A nanobody against a Bacillota anti-sigma factor antagonist

The site on this anti-sigma factor antagonist from Bacillota poses a problem of mixed chemistry. Nonpolar side chains on its strands lie among acids, arginines and glutamines, so a binder must cover an oily surface while finding partners for the polar groups it takes away from water. All structures and outcomes here are computed, and none has been checked by experiment.

Target sequence: MGKMEETGIFEIREDCLLVHMPEEVDHHTTKSIRRLADHYLLDNRVQQIVFDFADTMFMDSSGIGLLSGRNARIACFGGRTIVINANPRIRKLLQIAGLQDQVCIMDEI

Starting nanobody: QVQLQESGGGLVQPGGSLRLSCAASGSISSEALLGWYRQPPGKQREWVATIDSKGKTNYADSVKGRFAISRDNAKNTVYLQMNDLKPEDTAVYYCNAFYNYEQSWGQGTQVTVSS

Predicted structure:
Amino acid sequence: MGKMEETGIFEIREDCLLVHMPEEVDHHTTKSIRRLADHYLLDNRVQQIVFDFADTMFMDSSGIGLLSGRNARIACFGGRTIVINANPRIRKLLQIAGLQDQVCIMDEI
Amino acid sequence: QVQLQESGGGLVQPGGSLRLSCAASGSISSEALLGWYRQPPGKQREWVATIDSKGKTNYADSVKGRFAISRDNAKNTVYLQMNDLKPEDTAVYYCNAFYNYEQSWGQGTQVTVSS
């Protein structure tokens, strides 16, 4: 579970689900990411989900939907969503989509 | 190693106010995401508020407009000002710091809102 694949890597650290996002976040890659994230969120142990964009070069509207949907899910259990290491282009996409009002977007971690 | 210690909890009447403090010992980065969670009786711990290194705040819908989070990086302290308190705000309040892929939790401080 912890090793990098083309669709991302998932790690649990305490009650934090860390998702290392792939180089391209699009319709194809978000299918696998959504399925696996939902698996972890169903257990209700997760209080924080962290999307790490350190390796992400490109993201489209599928990625916006993924983040928004997962945030809505975890919020139902009192949790929160954090975005880290987004490059300026990704940050702008998140801002245009209004996600800065829903999730915590950090400059670095 | 970072250790977090909450203070300022207590018994308060509905409509009252409390200010919680959380002091960090050890080196906590000014880049850390700081926050408050609470655990109501018989329920799971739930997120309340966060404040990032730039001062941007986010709040759970249930506390928006009543609670205010702030941080003082010089003192390594995060605060939660709680106004217009309601019985449903009764909980153990926990301080949280997120930095470098890791979390630190405080021991909690009890807040009881009762007439």
């Amino acid at each position: 579970m912890g090793k990098m694949e083309e669709t991302g890597i998932f790690e649990i650290r305490e009650d934090c689900l860390l998702v290392h996002m792939p180089e391209e976040v699009d319709h194809h890659t978000t299918k696998s990411i959504r399925r696996l994230a939902d698996h972890y969120l169903l257990d209700n142990r997760v209080q924080q989900i962290v999307f790490d964009f350190a390796d992400t070069m490109f993201m489209d509207s599928s990625g916006i939907g993924l983040l928004s949907g997962r945030n809505a899910r975890i919020a139902c259990f009192g949790g929160r969503t954090i975005v880290i290491n987004a490059n300026p282009r990704i940050r702008k996409l998140l801002q245009i989509a209004g996600l800065q009002d829903q999730v915590c977007i950090m400059d670095e971690i | 190693q970072v250790q977090l210690q909450e203070s300022g909890g207590g018994l308060v009447q509905p409509g009252g106010s409390l200010r919680l403090s959380c002091a960090a010992s050890g080196s906590i980065s000014s880049e850390a995401l700081l926050g408050w969670y609470r655990q109501p009786p018989g329920k799971q711990r739930e997120w309340v508020a966060t404040i990032d290194s730039k001062g941007k705040t986010n709040y759970a819908d249930s506390v928006k407009g009543r609670f205010a989070i702030s941080r003082d990086n010089a003192k390594n302290t995060v605060y939660l000002q709680m106004n217009d308190l309601k019985p449903e705000d009764t909980a153990v309040y926990y301080c949280n710091a997120f930095y470098n892929y890791e979390q630190s939790w405080g021991q909690g401080t009890q807040v009881t809102v009762s007439s």

Residues are numbered sequentially along each chain, without an antibody numbering scheme. At the outset, binder L33 in CDR1 and F98 in CDR3 meet at target I82, while binder Y101 in CDR3 lies against target R13, L18 and I84. Each mutant is compared with the parent sequence, the best design up to that point, and all changes are in the binder.

With I28V/K54A/Q103N, the binder is predicted to bind the target far more readily. Position 28 in CDR1 makes no lasting contact either way, and K54A in CDR2 gives up a salt bridge to target D107. The shorter amide of N103 in CDR3 still hydrogen-bonds to target D15 and Q48, while binder F98 newly touches target Q48 and binder Y101 reaches target C16. CDR3 may sit more snugly, but no single change can be credited. This becomes the parent sequence.

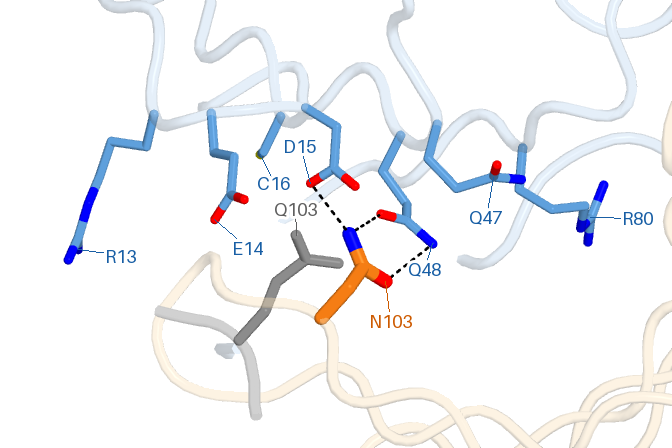
Q103N near target D15 and Q48, with the old side chain gray, the new one orange and target residues blue. Only one of the repeated predictions is pictured each time, with dashes for its possible hydrogen bonds; the text goes by what most predictions agree on, which may be fewer bonds.

Introduce L33M/N103S and the result is a steep decline in predicted binding. Methionine covers the same target I82, C104 and M106 as leucine, but serine keeps only the bond to target Q48 and lets go of target D15. Its shorter reach, or methionine's flexibility, may be responsible. The parent sequence stays.

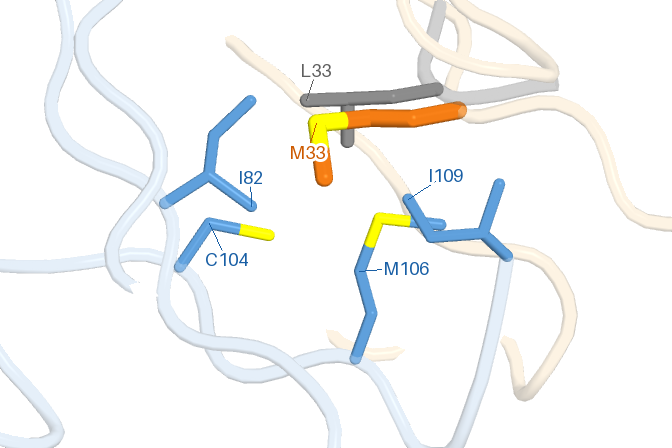
L33M beside target I82, C104 and M106.

In mutant E31F/Y101W, modelled binding is greatly diminished. F31 in CDR1 finds target I109, but W101 loses tyrosine's contacts with target C16, V50 and I109. The larger indole seems to settle less well into this surface, and neither change is kept.

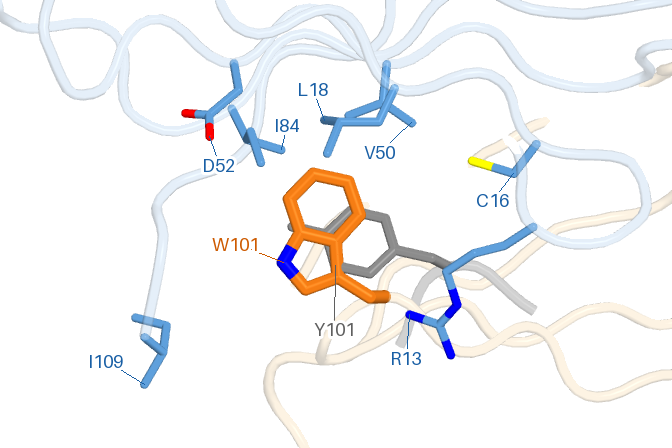
Y101W among target R13, L18, V50 and I84.

The predicted grip of F98S/N100W/N103A loosens sharply, and the model cannot place the binder reliably. Serine removes a ring that lay against target C16, Q48, V50, I82 and I109, alanine cannot hydrogen-bond, and tryptophan adds bulk at a CDR3 position that only grazed the target. Any of these could contribute, and all are dropped.

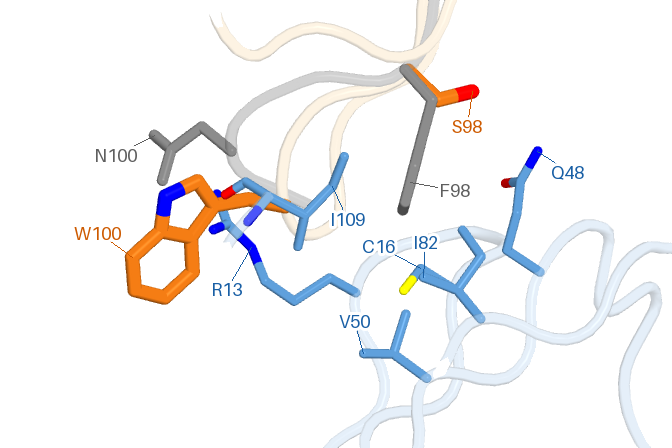
F98S and N100W, laid onto the parent's pose, near target R13, V50 and I82.

Carrying E31L/N103L, the binder is expected to bind far less readily, with no dependable pose. E31 only brushed target M106, so suspicion falls on L103, which resembles asparagine in size but offers target D15 and Q48 no polar partner. The pair is set aside.

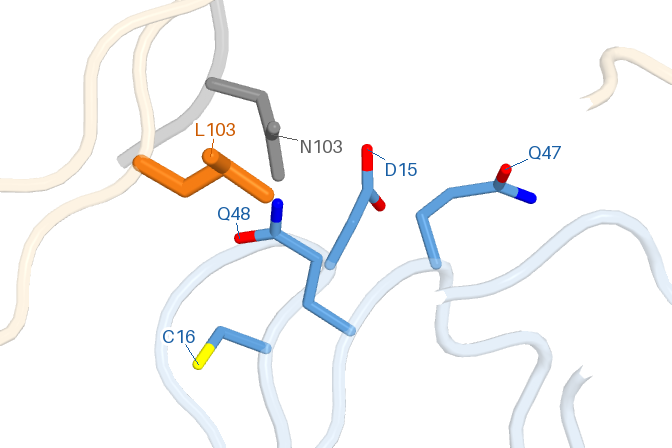
N103L beside target D15 and Q48.

Introduce F98V/Y101G/N103D and computed binding falls heavily, leaving the arrangement of the complex uncertain. The aromatic rings that covered the target's strands are gone, and a carboxylate replaces the amide next to target D15. Lost packing and charge repulsion are both plausible causes, and the parent sequence stands.

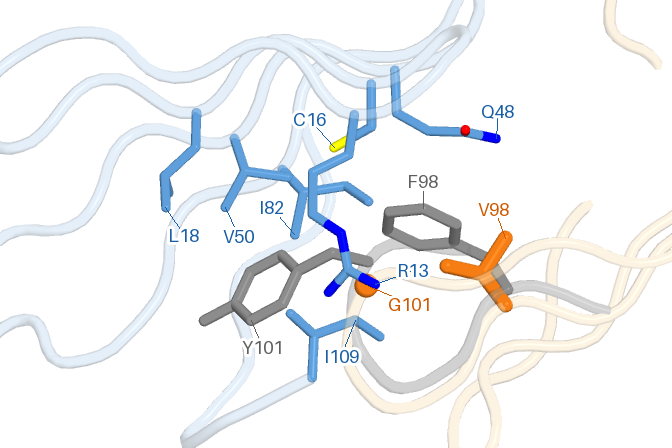
Y101G and F98V, laid onto the parent's pose, near target L18, V50 and I82.

For mutant V28I/E102R, predicted binding is much diminished. Position 28 remains away from the target, while R102 in CDR3 forms a salt bridge with target E14 where glutamate had no steady partner. However, binder Y101 leaves target C16 and V50, suggesting that the exposed ion pair comes at the cost of packing. Neither change is retained.

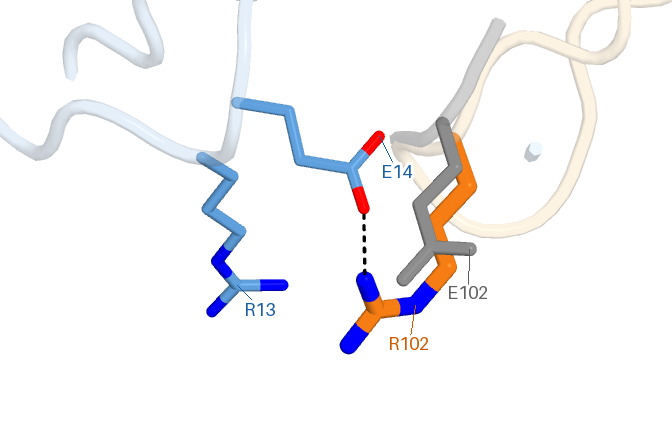
E102R near target R13 and E14.

The modelled grip of N58L/N103G loosens. Leucine in CDR2 turns glancing contacts into packing against target D101, V103 and C104, but glycine gives up the hydrogen bonds to target D15 and Q48. The added packing apparently fails to compensate, so the parent sequence is unchanged.

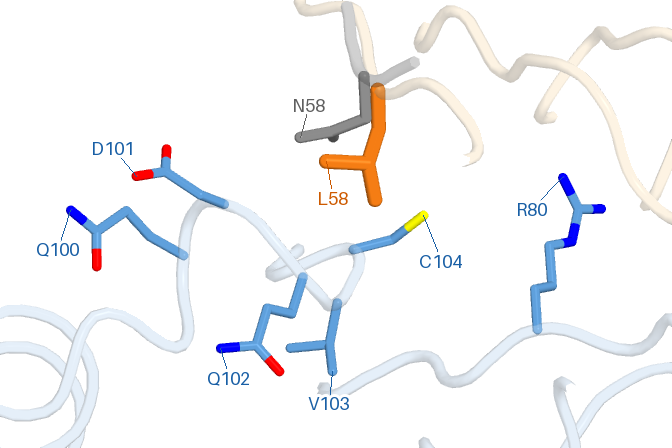
N58L against target D101, V103 and C104.

With L33Y/N58D/N96F, the binder is predicted to bind far less readily and finds no convincing position. Tyrosine may crowd the space leucine filled against target I82, C104 and M106. Aspartate brings negative charge near target D101, and phenylalanine adds a ring in CDR3 where asparagine only skimmed target Q48. None is adopted.

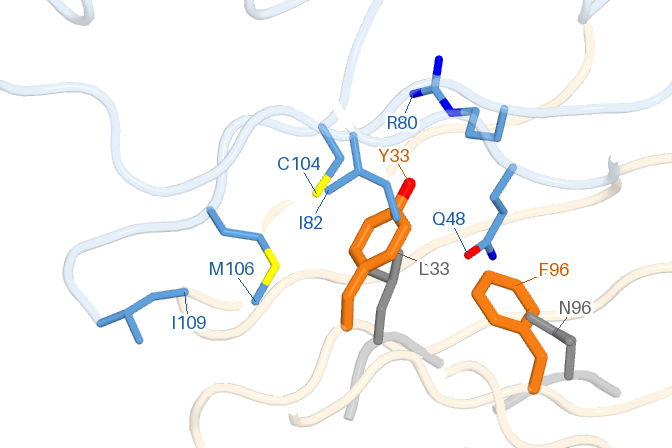
L33Y and N96F near target Q48, I82, C104 and M106.

Introduce T50R/F98W/Y101R and expected binding drops steeply, with no trustworthy model of the complex. One arginine replaces a small CDR2 residue near target R80 and another replaces the tyrosine beside target R13, so both risk repulsion. Tryptophan may also overfill the space at 98. The mutant is discarded.

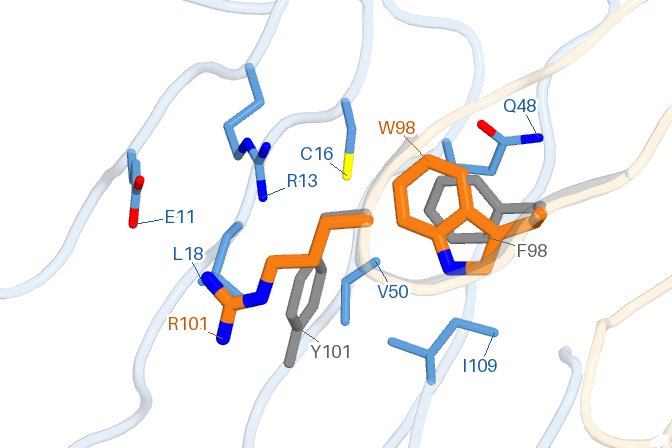
Y101R and F98W, laid onto the parent's pose, near target R13, L18 and V50.

Mutant L33Y/Y101R/N103F likewise has greatly diminished predicted binding and an unresolved pose. It enlarges the leucine over target I82, puts charge against target L18 and I84, and removes the amide that served target D15 and Q48. The effects cannot be separated, and the parent sequence remains.

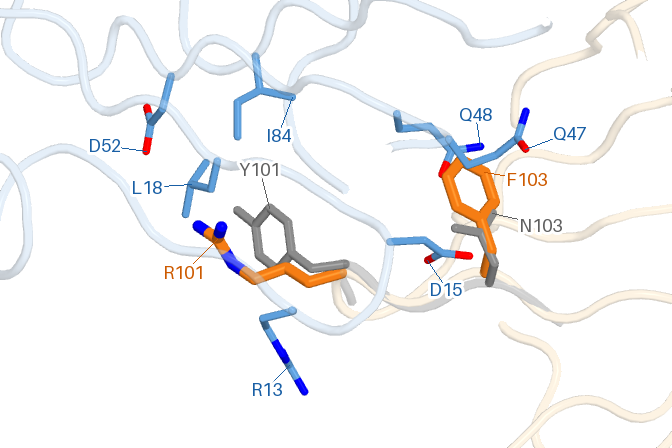
Y101R and N103F, laid onto the parent's pose, near target D15, L18, Q48 and I84.

The computed grip of F98G/Y101F loosens markedly, again without a credible pose. Phenylalanine at 101 lacks only the hydroxyl, whereas glycine at 98 removes the whole side chain over target V50 and I82. That gap is the likelier cause, though the hydroxyl is not tested alone. Both changes are dropped.

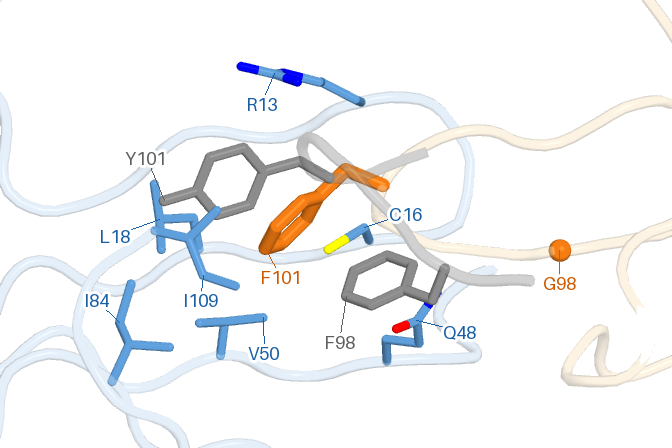
Y101F and F98G near target L18, V50 and I84.

Given Y101H/E102Q, the binder is predicted to bind far less readily. Histidine keeps target R13 and L18 but loses target C16, V50, I84 and I109, and Q102 merely grazes target R13. The smaller, more polar ring probably covers too little, and the parent sequence holds.

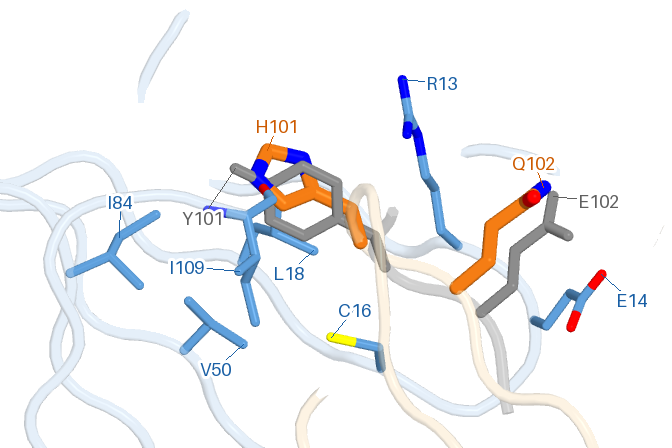
Y101H and E102Q near target R13, L18 and I84.

Introduce E31K/D52N and the result is an improvement in predicted binding. K31 lies against target E108, while N52 in CDR2 exchanges aspartate's packing on target M106 for a hydrogen bond to the backbone of target I105. Removing two acids plausibly suits the target's acidic tail, although neither change is isolated. Binder R45 also gains a salt bridge to target D15, while binder F98 loses some packing and binder Y101 again hydrogen-bonds to target D52. This becomes the parent sequence.

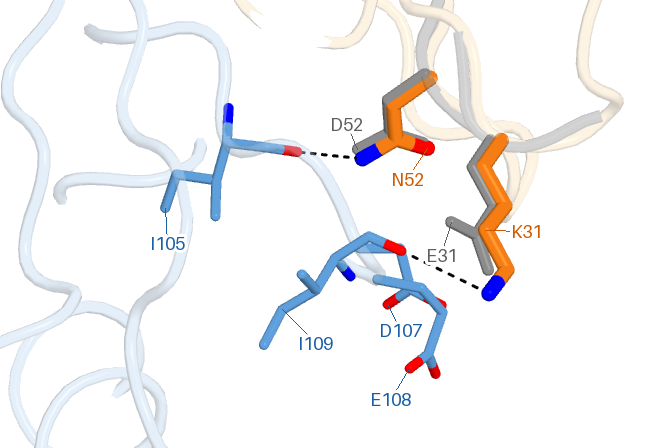
E31K and D52N near target I105, D107 and E108, with the old binder laid onto the new pose.

In mutant L33G/N58D, modelled binding is severely diminished and the pose is in doubt. Glycine would uncover target I82, C104 and M106. N58 now hydrogen-bonds to the backbone of target Q100 in the parent sequence, and aspartate would replace that amide with a charge near target D101. Neither change goes forward.

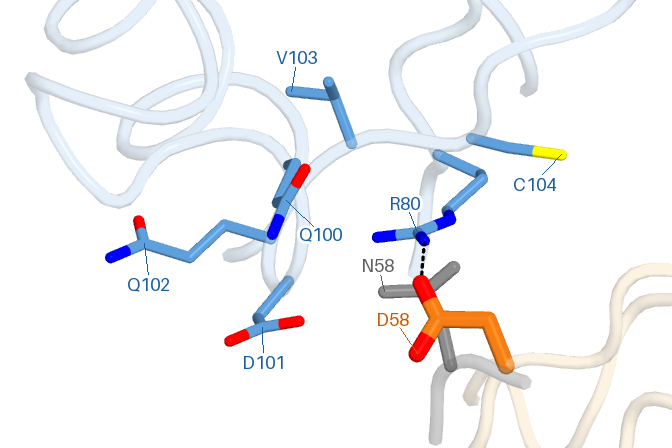
N58D near target Q100, D101 and C104.

The predicted grip of A32Y/Y101W loosens. Y32 in CDR1 finds no steady contact, where alanine brushed target M106. W101 still lies on target L18 and I84 but loses tyrosine's hydrogen bonds to target R13, D52 and N85, suggesting that size cannot replace polar fit. The parent sequence stays.

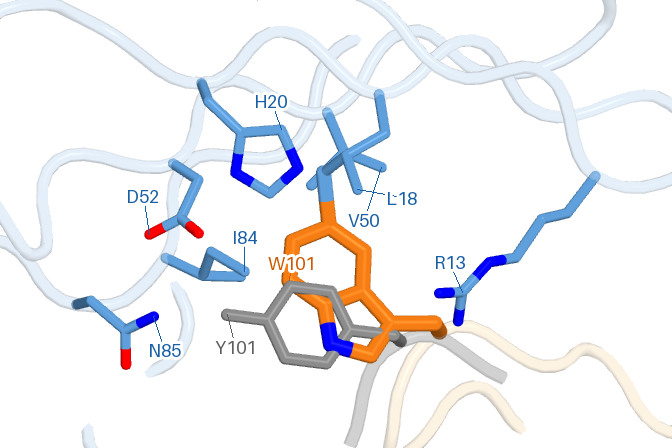
Y101W among target R13, L18, D52, I84 and N85.

With S53Y/N58M/F98M, the binder is expected to bind far less readily. Y53 in CDR2 gains packing on target D107 and E108 and a bond to the former's backbone. M58 covers target Q102, V103 and C104 but loses the bond to target Q100, and M98 keeps target I82 while releasing target V50 and M106. The losses seem to outweigh the gains, and the mutant is set aside.

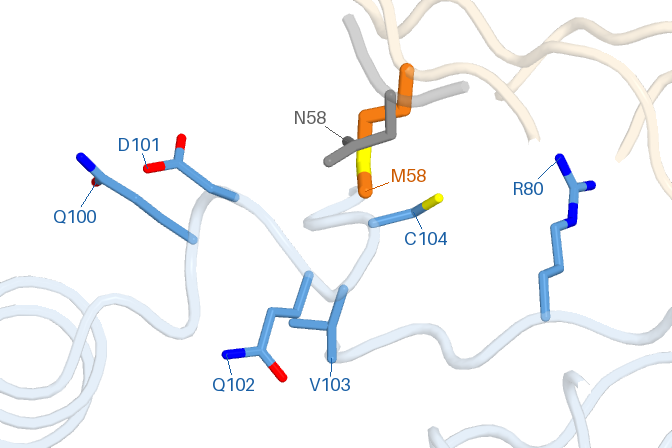
N58M near target Q100, Q102, V103 and C104.

Introduce N52D/Y101R and computed binding declines. Restoring aspartate at binder position 52 removes the bond to target I105. R101 forms salt bridges with target E11 and D52 and still lies on target L18 and I84, but it sits close to the like charge of target R13 and loses the bond to target N85. Either change may be responsible, and neither is kept.

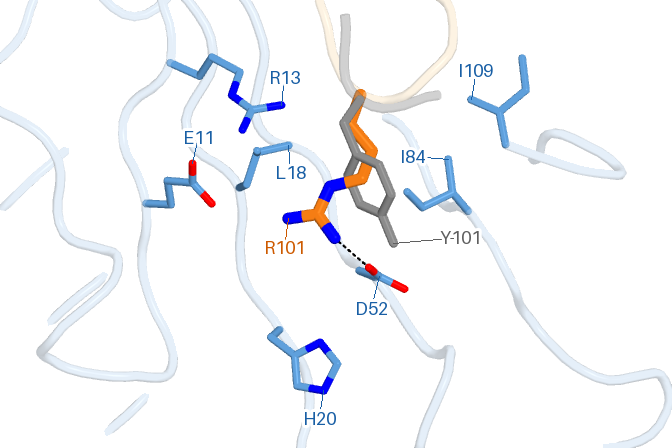
Y101R among target E11, R13, L18 and D52.

The best design overall therefore carries I28V/E31K/D52N/K54A/Q103N. It is predicted to bind far better than the starting nanobody, although confidence in its interface is only moderate.

Final sequence: QVQLQESGGGLVQPGGSLRLSCAASGSVSSKALLGWYRQPPGKQREWVATINSAGKTNYADSVKGRFAISRDNAKNTVYLQMNDLKPEDTAVYYCNAFYNYENSWGQGTQVTVSS

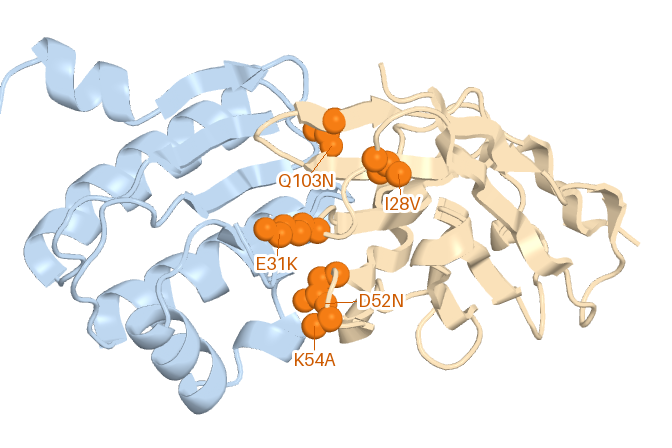
The final complex, with the target pale blue, the binder pale orange and side chains that differ from the start as orange spheres.

The predictions favor a closely fitted nonpolar core on this target: binder L33 over target I82, C104 and M106, and binder F98 over target V50 and I82. Binder Y101 combines a ring for target L18 and I84 with hydrogen bonding to target R13, D52 and N85. Around the core, they favor small neutral amides, with binder N103 at target Q48, and binder N52 and N58 at the backbone of target I105 and Q100. Binder K31 suits target E108, while framework residues Y37, R45 and W47 engage target Q48, D15 and R80, respectively.

The predictions argue against resizing the core side chains, removing the amide at binder position 103, placing acids near the target's acidic tail, or gaining salt bridges at the expense of packing. Because every mutant combines several changes, these preferences remain inferences from patterns across the mutants.